# An antibody Fv against a tail assembly chaperone

Target, a tail assembly chaperone (possibly one domain of it): MSAIDKIKDHYNALDNATPKVVEEWGLTIYKQPINLEKKGRLFKKMEIDAIEGLAYVLIELALDEQGKNLFTLEHKMHLMKKADPDLVSEVATWLMQTPSKKDIKKK

Starting Fv, heavy (HC) and light (LC) variable domains, each numbered sequentially: VH: QVQLVESGGGVVQPGRSLRLSCAASGFTYNFSADHWVRQTTGKGLEWVAIIYFGSNNKYYADSVKGRLTISRDNSKNTLYLQMNSLRVEDTALYYCARREIILKEPPRLRDIWGQGTMVTVSS VL: DIQMTQSPSTLSASVGDRVTITCRASQSVDDILAWYQQKPGKAPNLLIYKASSLQSGVPSRFSGSGSGTEFTLTISSLQPDDFATYYCQQLDDLYTFGQGTRVEIK

Here is the predicted structure of the unmutated complex.
């Protein structure tokens, strides 16, 4: 088994991270694994201000294919004021989902 | 219509237990935080506990830590408050409330409260 | 826990009056503060979130201001429907309410 095959196998074992294609933005978005602490903190931000909290979900969890964050804090106001809020909500919902037990157990 | 309905209140002696329930109807599952808030004439509103949906994160007011336990059964869309070692100062009208994130048209907070269930702790 | 202190405890006012209620936090809560209205026999109703943002459906005569430790709810011209009890709540660290301010008819 090559090193690349081992990397692919590890990545697939984490694969609730099947990428999401967002045609409206011309982006393919990868999901950062989320733990309970981060999930709780992001819910709190949404409870305080729903639109801002959803922007934080994208900033903290959305990755490119190289695993680099797609968005930064400098993008927050744009995501809040100059992006389709229904699309932001759809992407944020997908980013907050946890992997299924079935996906975790596959080799 | 979206409604929360509390039940399980009553009159009990100090040291005893009660379990409160909060049944939700008319809800579509979304991101939410469910909490218990109690009210007395003397102290007004007092936050008791919160549970974040989709995680096991639970937080409690210091006055109830170790005695009251919040939980949620998602299959029944029901929130619970298990109340142990009850004290006279736990006498209150207990509200359940849900802060729910509506995810479209536009994204916004929805704040929903039940009507309350009365708990009286007296000897 | 963060303590929230409202003043006054009771306020008598007439229709048309400008009403101001204050809320002081024992430590900074930034702008993470809500105001609730509660009428007798009913559950609380959210008026203001994040110190100054008006909840959908709330009349524009209600406004909120402040940050850090000092916050104000203002009713610019009191209406008959506004006789109620008002609570502030901080959400920065846990969810502490103030003790309430009862607005009653003079």
């Amino acid at each position: 088994m090559s090193a690349i095959d081992k990397i692919k196998d590890h990545y697939n074992a984490l694969d609730n991270a099947t990428p999401k294609v967002v045609e409206e933005w011309g982006l393919t978005i990868y999901k950062q694994p989320i733990n309970l602490e981060k999930k709780g903190r992001l819910f709190k931000k949404m409870e305080i201000d729903a639109i801002e909290g959803l922007a934080y979900v994208l900033i903290e969890l959305a990755l490119d294919e190289q695993g680099k964050n797609l968005f930064t804090l400098e993008h927050k106001m744009h995501l809040m004021k100059k992006a389709d809020p229904d699309l932001v909500s759809e992407v944020a919902t997908w980013l907050m989902q946890t992997p299924s037990k079935k996906d975790i157990k596959k080799k | 219509q979206v409604q929360l309905v509390e039940s399980g209140g009553g009159v009990v002696q100090p040291g005893r237990s009660l379990r409160l329930s909060c049944a939700a109807s008319g809800f579509t599952y979304n991101f939410s935080a469910d909490h218990w808030v109690r009210q007395t004439t003397g102290k007004g509103l007092e936050w008791v506990a919160i549970i974040y949906f989709g995680s096991n994160n639970k937080y409690y007011a210091d006055s109830v830590k170790g005695r009251l336990t919040i939980s949620r059964d998602n299959s029944k869309n029901t929130l619970y408050l298990q109340m142990n070692s009850l004290r006279v100062e736990d006498t209150a009208l207990y509200y359940c409330a849900r802060r729910e994130i509506i995810l479209k048209e536009p994204p916004r907070l929805r704040d929903i409260w039940g009507q309350g269930t009365m708990v009286t702790v007296s000897s | 826990d963060i303590q929230m202190t409202q003043s006054p405890s009771t306020l008598s006012a007439s229709v048309g009056d400008r009403v101001t209620i204050t809320c002081r936090a024992s430590q900074s809560v930034d702008d993470i503060l809500a105001w609730y209205q509660q009428k007798p026999g009913k559950a609380p109703n959210l008026l203001i979130y994040k110190a100054s943002s008006l909840q959908s459906g709330v009349p524009s005569r209600f406004s909120g201001s402040g940050s850090g430790t000092e916050f104000t709810l203002t009713i610019s011209s009191l209406q008959p429907d506004d006789f109620a009890t008002y609570y502030c709540q901080q959400l920065d660290d846990l969810y502490t309410f103030g003790q309430g301010t009862r607005v009653e008819i003079k």

All structures and outcomes here were computed, and no affinity measurement backs them.

## HC CDR3 and target Asp86

The mutant HC p.Lys104Asn underperformed the starting design in silico. Lys104 had only grazed target Asp86, and with Asn the complex could not be modelled reliably. The lysine may have offered a useful positive charge near that carboxylate, although so faint a contact left the cause uncertain. The starting design remained the incumbent, the best so far.

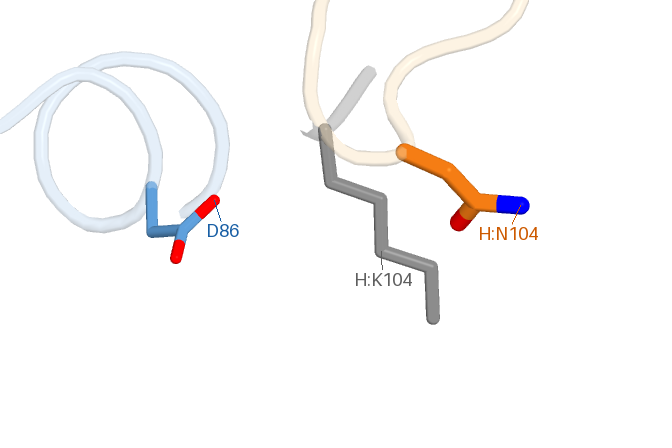
HC p.Lys104Asn beside target Asp86, with the old side chain in gray, the new one in orange and target residues in blue. Dashes in these pictures mark polar contacts in a single prediction; the text follows the consensus of the predictions, so the two can differ.

Next door, HC p.Glu105Asp outperformed the incumbent in silico and replaced it. Both residues made a backbone hydrogen bond to target Asp86, and both held a negative charge close to it. HC Pro107 gained contact with target Ser89, while HC Leu103 left target Leu54 and LC Lys50 lost its salt bridge to target Asp49. Since the charge was unchanged, the shorter side chain perhaps let the loop settle more comfortably.

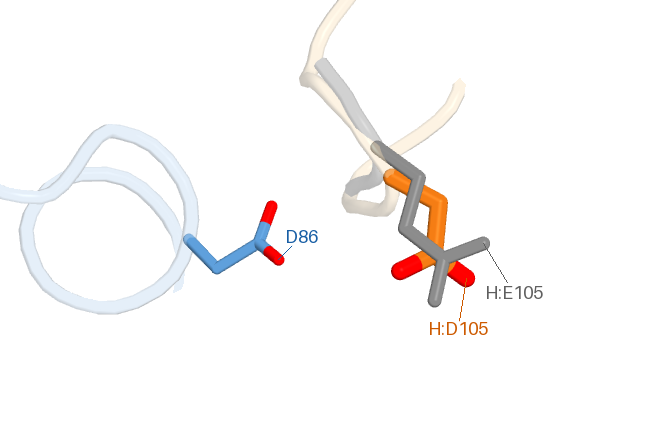
HC p.Glu105Asp beside target Asp86.

## The helical face around target Phe43 and Glu47

The double mutant HC p.Gly54Asp/p.Arg99Lys also outperformed the incumbent in silico, and both swaps were carried forward. Gly54 had made no lasting contact, whereas Asp54 brushed target Leu36 and Lys39, the latter a complementary charge. Lys99 lay against target Glu47 as the arginine had, but without the salt bridge. HC Ala33 and Phe53 gained contact with target Phe43, and HC Asn57 hydrogen-bonded to the backbone of target Leu36. This comparison could not divide the credit between the swaps.

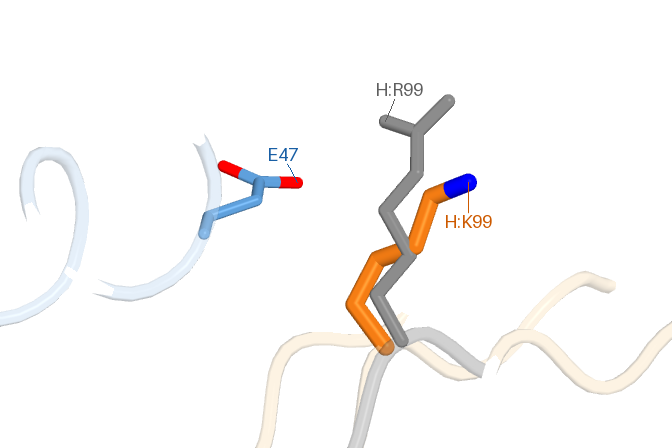
HC p.Arg99Lys beside target Glu47.

With HC p.Ile101Ala, the design underperformed in silico by a wide margin. Ile101 had spanned target Phe43, Met46 and Ala50, but alanine reached only Met46. HC Ala33 and Phe53 also lost Phe43, and new contacts from HC Tyr52 to target Lys44 and Glu47 did not compensate. A lone methyl group was probably too small to cover this hydrophobic patch.

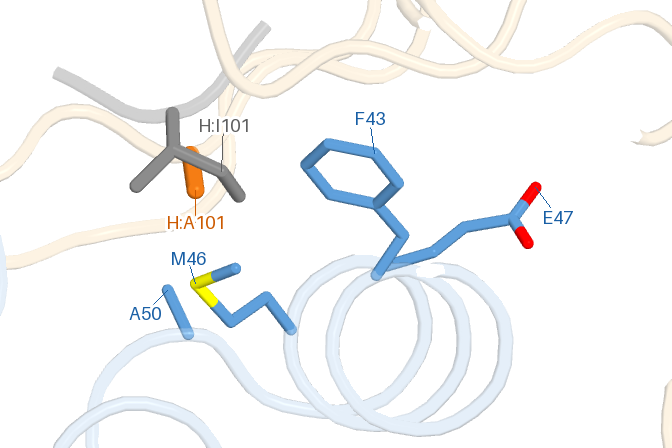
HC p.Ile101Ala with target Phe43, Met46, Glu47 and Ala50.

LC p.Leu94Gly left in silico performance about level, so the incumbent stayed. Leucine and glycine alike made only glancing contact with target Lys44. Elsewhere, HC Phe31 reached target Leu54, while HC Ala33 and Ile101 slipped off target Phe43. That a whole side chain could go at no evident cost suggested it had contributed little.

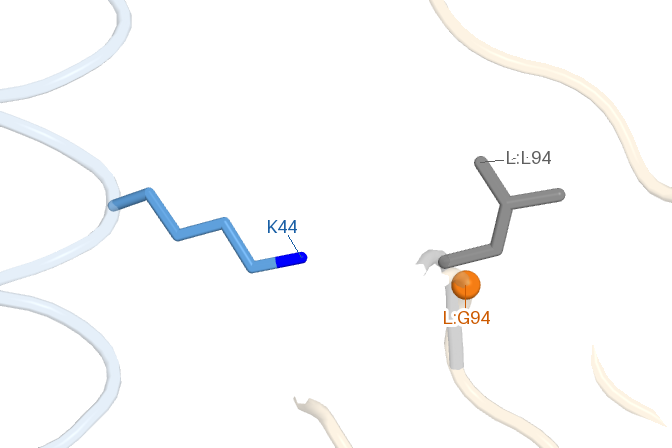
LC p.Leu94Gly beside target Lys44.

The pair HC p.Tyr52Ser/p.Arg108Val badly underperformed in silico. Tyr52 had rested against target Gly40 and Phe43, while Arg108 had just reached target Ala50. The mutant yielded no trustworthy binding geometry. Losing an aromatic ring beside Phe43 was a plausible cause, because a glycine in a helix leaves room for a flat ring that serine cannot fill. The valine, however, could also have disturbed CDR3, and neither swap was tested alone.

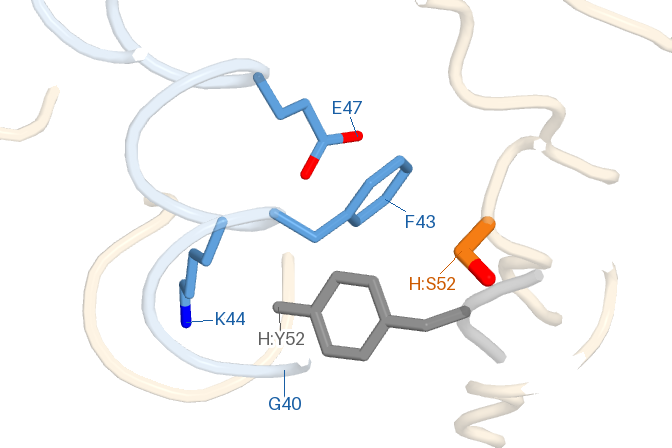
HC p.Tyr52Ser with target Gly40, Phe43, Lys44 and Glu47.

HC p.Ile50Phe underperformed the incumbent in silico. Isoleucine had lightly touched target Glu47, and phenylalanine made no persistent contact with the target. So small a change in contacts explained little, though the larger ring may have fitted poorly among its neighbours in the antibody.

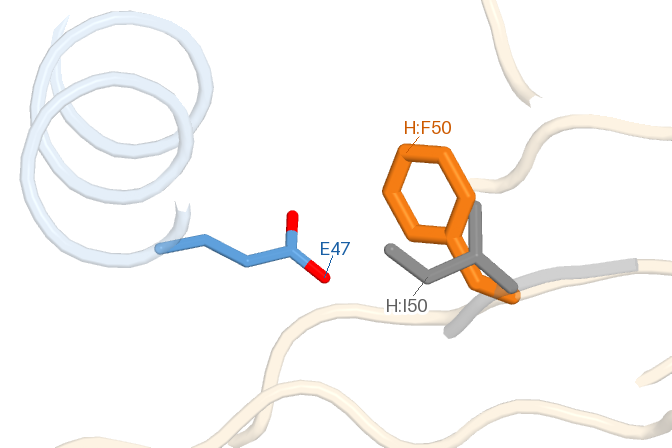
HC p.Ile50Phe beside target Glu47.

For HC p.Asn57His, the in silico result was roughly a tie, and Asn57 was retained. Histidine preserved the hydrogen bond to the backbone of target Leu36 and laid its ring against Leu36, Gly40 and Phe43. HC Tyr52 gained a hydrogen bond to target Glu47, but HC Phe31 let go of target Thr93 and Met96. Gains at one part of the interface may have been offset by losses at another.

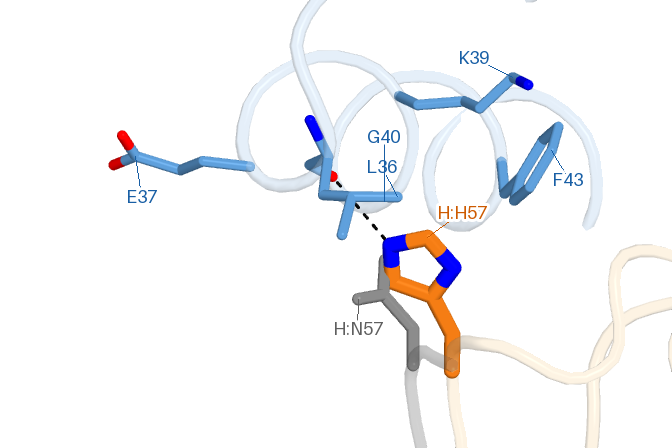
HC p.Asn57His with target Leu36, Glu37, Lys39, Gly40 and Phe43.

## The HC CDR3 tip and the neighbouring loops

The swap HC p.Leu103Glu underperformed severely in silico. Leu103 had made a backbone hydrogen bond to target Ser89. Glutamate lost that bond and lay against target Thr93 instead, while HC Phe53 parted from target Phe43. A side-chain swap can break a backbone bond by moving the loop, and here a new carboxylate near an already acidic stretch of the target may have done so.

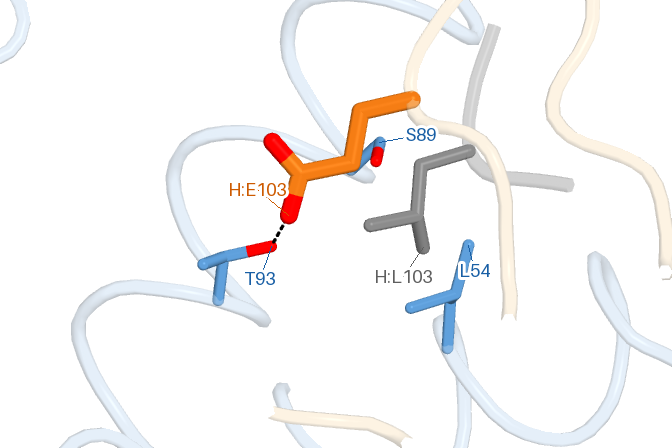
HC p.Leu103Glu with target Leu54, Ser89 and Thr93.

HC p.Asp105Pro likewise underperformed heavily in silico. Proline removed the like-charge pairing with target Asp86 and nestled against Pro85 and Asp86, but the backbone hydrogen bond disappeared. HC Pro107 also lost target Ser89, and HC Ala33 and Ile101 lost target Phe43. Proline has no amide hydrogen to donate and restricts the backbone, either of which could have outweighed the relief from repulsion.

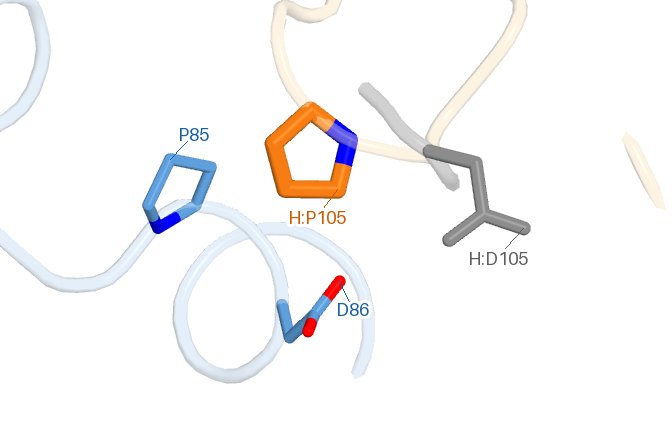
HC p.Asp105Pro with target Pro85 and Asp86.

In CDR1, HC p.Ala33Lys greatly underperformed the incumbent in silico. Alanine had sat against target Phe43, and with lysine no dependable complex emerged. Although target Glu47 offered an opposite charge nearby, the site was probably too tight for a long, charged side chain.

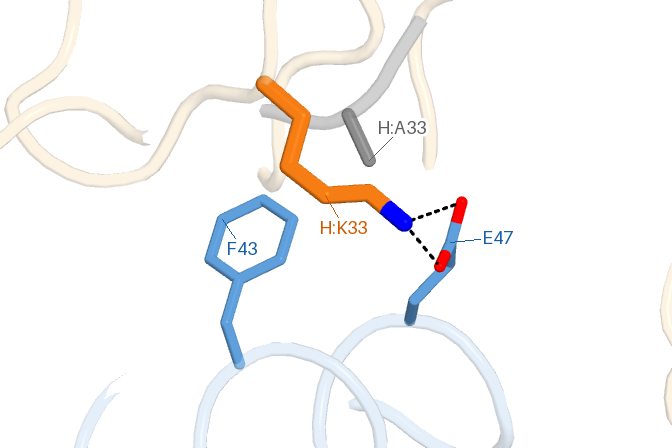
HC p.Ala33Lys with target Phe43 and Glu47.

The mutant HC p.Asn30Tyr/p.Asp54Pro underperformed in silico and was not kept. Tyr30 reached target Thr93, where asparagine had made no stable contact, and Pro54 met target Phe43 instead of skimming Leu36 and Lys39. Meanwhile, HC Phe31 lost Thr93, and HC Ala33 and Phe53 lost Phe43. The new residues seemed to displace existing contacts, but their separate effects were unresolved.

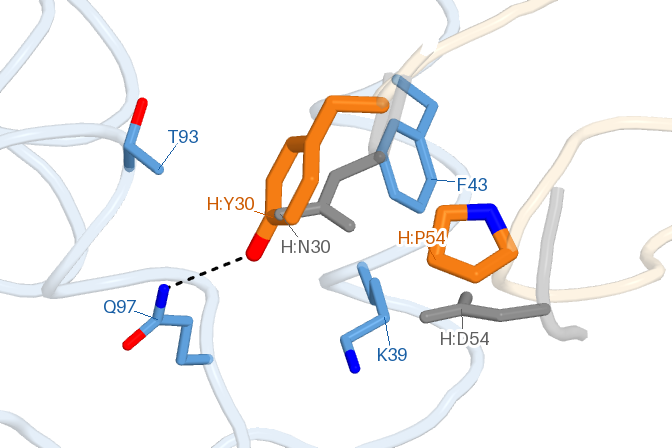
HC p.Asn30Tyr/p.Asp54Pro with target Lys39, Phe43, Thr93 and Gln97.

HC p.Ile101Leu performed about as well as the incumbent in silico, and isoleucine stayed. Leucine exchanged the contacts with target Phe43, Met46 and Ala50 for one with target Leu54. HC Asp54 picked up Phe43, while HC Phe31 lost target Thr93 and Met96. Set beside the alanine mutant, this suggested that hydrophobic bulk at position 101 mattered more than its exact shape or partners.

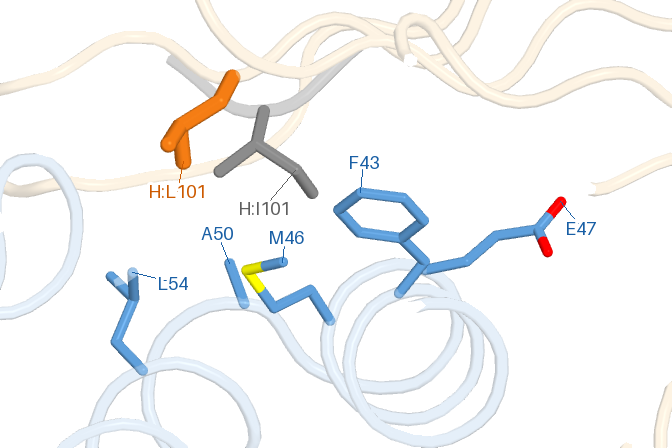
HC p.Ile101Leu with target Phe43, Met46, Glu47, Ala50 and Leu54.

A large in silico underperformance followed HC p.Asp105Phe. Phenylalanine kept the backbone hydrogen bond to target Asp86 and removed the like charge, while contact with target Ser89 passed from HC Pro107 to HC Leu103. The bond alone was therefore not enough. Aspartate had fared better than glutamate, proline and phenylalanine, which suggested that a short polar side chain best supported this turn, even beside another acid.

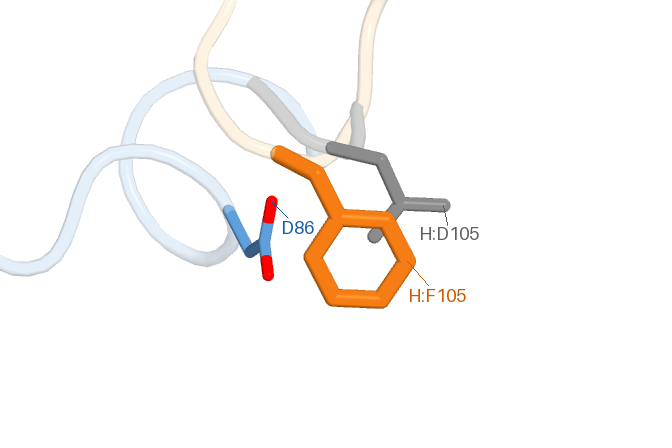
HC p.Asp105Phe beside target Asp86.

The reversion HC p.Asp54Gly underperformed in silico, so aspartate was kept. Glycine gave up the light contacts with target Leu36 and Lys39. HC Phe53 also lost target Phe43, and HC Asn57 lost its hydrogen bond to the Leu36 backbone. Because HC Lys99 was still present, this mutant isolated a benefit of Asp54. It may have steadied CDR2, through attraction to Lys39 or by being less flexible than glycine.

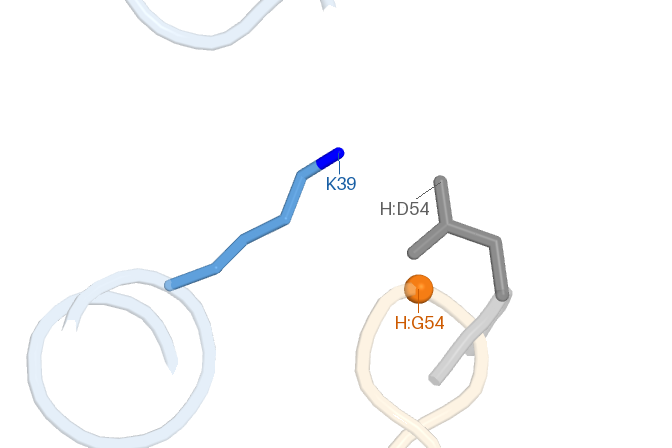
HC p.Asp54Gly beside target Lys39.

## The base of HC CDR3

Combining HC p.Lys99Asn/LC p.Leu94Glu produced a mutant that underperformed drastically in silico. HC Lys99 had lain against target Glu47, and LC Leu94 had skirted target Lys44, but the mutant could not be placed on the target with confidence. Removing a positive charge and adding a negative one near Glu47 may have been unfavorable. The earlier tolerance of glycine at LC 94 did not clear glutamate there, so neither swap could be singled out.

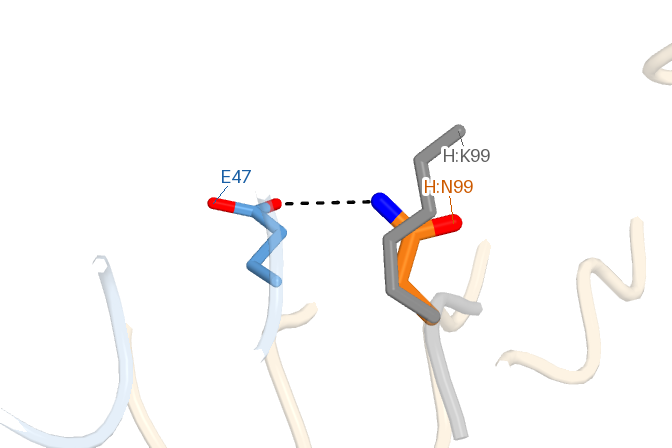
HC p.Lys99Asn beside target Glu47.

HC p.Leu109Asn outperformed the incumbent in silico and took its place. Leucine had only just reached target Glu47 and Ala50. Asparagine hydrogen-bonded to the backbone of target Met46, Glu47 and Ala50 and fitted against Asp49 and Ala50. HC Tyr52 gained contact with target Lys44 and a hydrogen bond to Glu47, although HC Phe31 lost target Phe43, Thr93 and Met96. The amide probably suited backbone groups exposed where the target's helix breaks at Asp49, which leucine's side chain could not hydrogen-bond to.

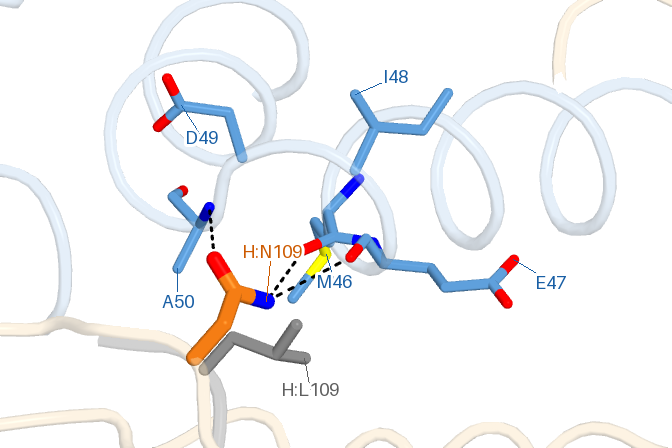
HC p.Leu109Asn with target Met46, Glu47, Ile48, Asp49 and Ala50.

## What the target wants from a binder

The best design carried HC p.Gly54Asp/p.Arg99Lys/p.Glu105Asp/p.Leu109Asn with an unchanged LC. It far outperformed the starting design in silico, and its interface was predicted with confidence.

Final sequence: VH: QVQLVESGGGVVQPGRSLRLSCAASGFTYNFSADHWVRQTTGKGLEWVAIIYFDSNNKYYADSVKGRLTISRDNSKNTLYLQMNSLRVEDTALYYCARKEIILKDPPRNRDIWGQGTMVTVSS VL: DIQMTQSPSTLSASVGDRVTITCRASQSVDDILAWYQQKPGKAPNLLIYKASSLQSGVPSRFSGSGSGTEFTLTISSLQPDDFATYYCQQLDDLYTFGQGTRVEIK

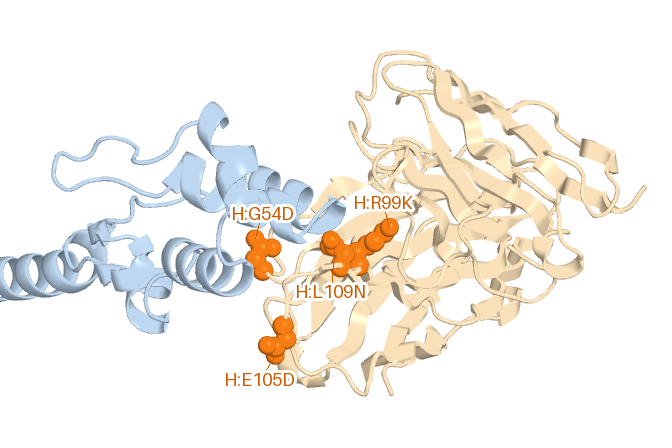
The whole final complex, with the target in pale blue, the binder in pale orange and side chains that differ from the start as orange spheres.

The predictions favored covering target Phe43 and Met46 with nonpolar surface, supplied by HC Phe31, Tyr52, Phe53 and a bulky aliphatic residue at HC 101, either isoleucine or leucine. They also favored a small residue at HC 33 and aspartate over glycine at HC 54.

Target Glu47 was the polar centre of the modelled interface, hydrogen-bonded by HC His35, HC Tyr52 and LC Tyr95, with HC Lys99 alongside. The adjoining target backbone suited a small amide at HC 109. The LC contributed backbone hydrogen bonds from Leu91 and Asp92 to target Lys44, and salt bridges from Lys50 to target Asp49 and Glu52, though these positions were never varied.

At target Pro85, Asp86 and Ser89, the predictions favored a CDR3 tip with Leu103, Lys104 and Asp105, holding its backbone hydrogen bonds while HC Pro107 covered target Ile51, Leu54 and Pro85. They disfavored glutamate at HC 103, proline or phenylalanine at HC 105, alanine at HC 101, lysine at HC 33 and phenylalanine at HC 50. Overall, they favored side chains that appeared to preserve the seating of the loops, even at the price of a nearby like charge.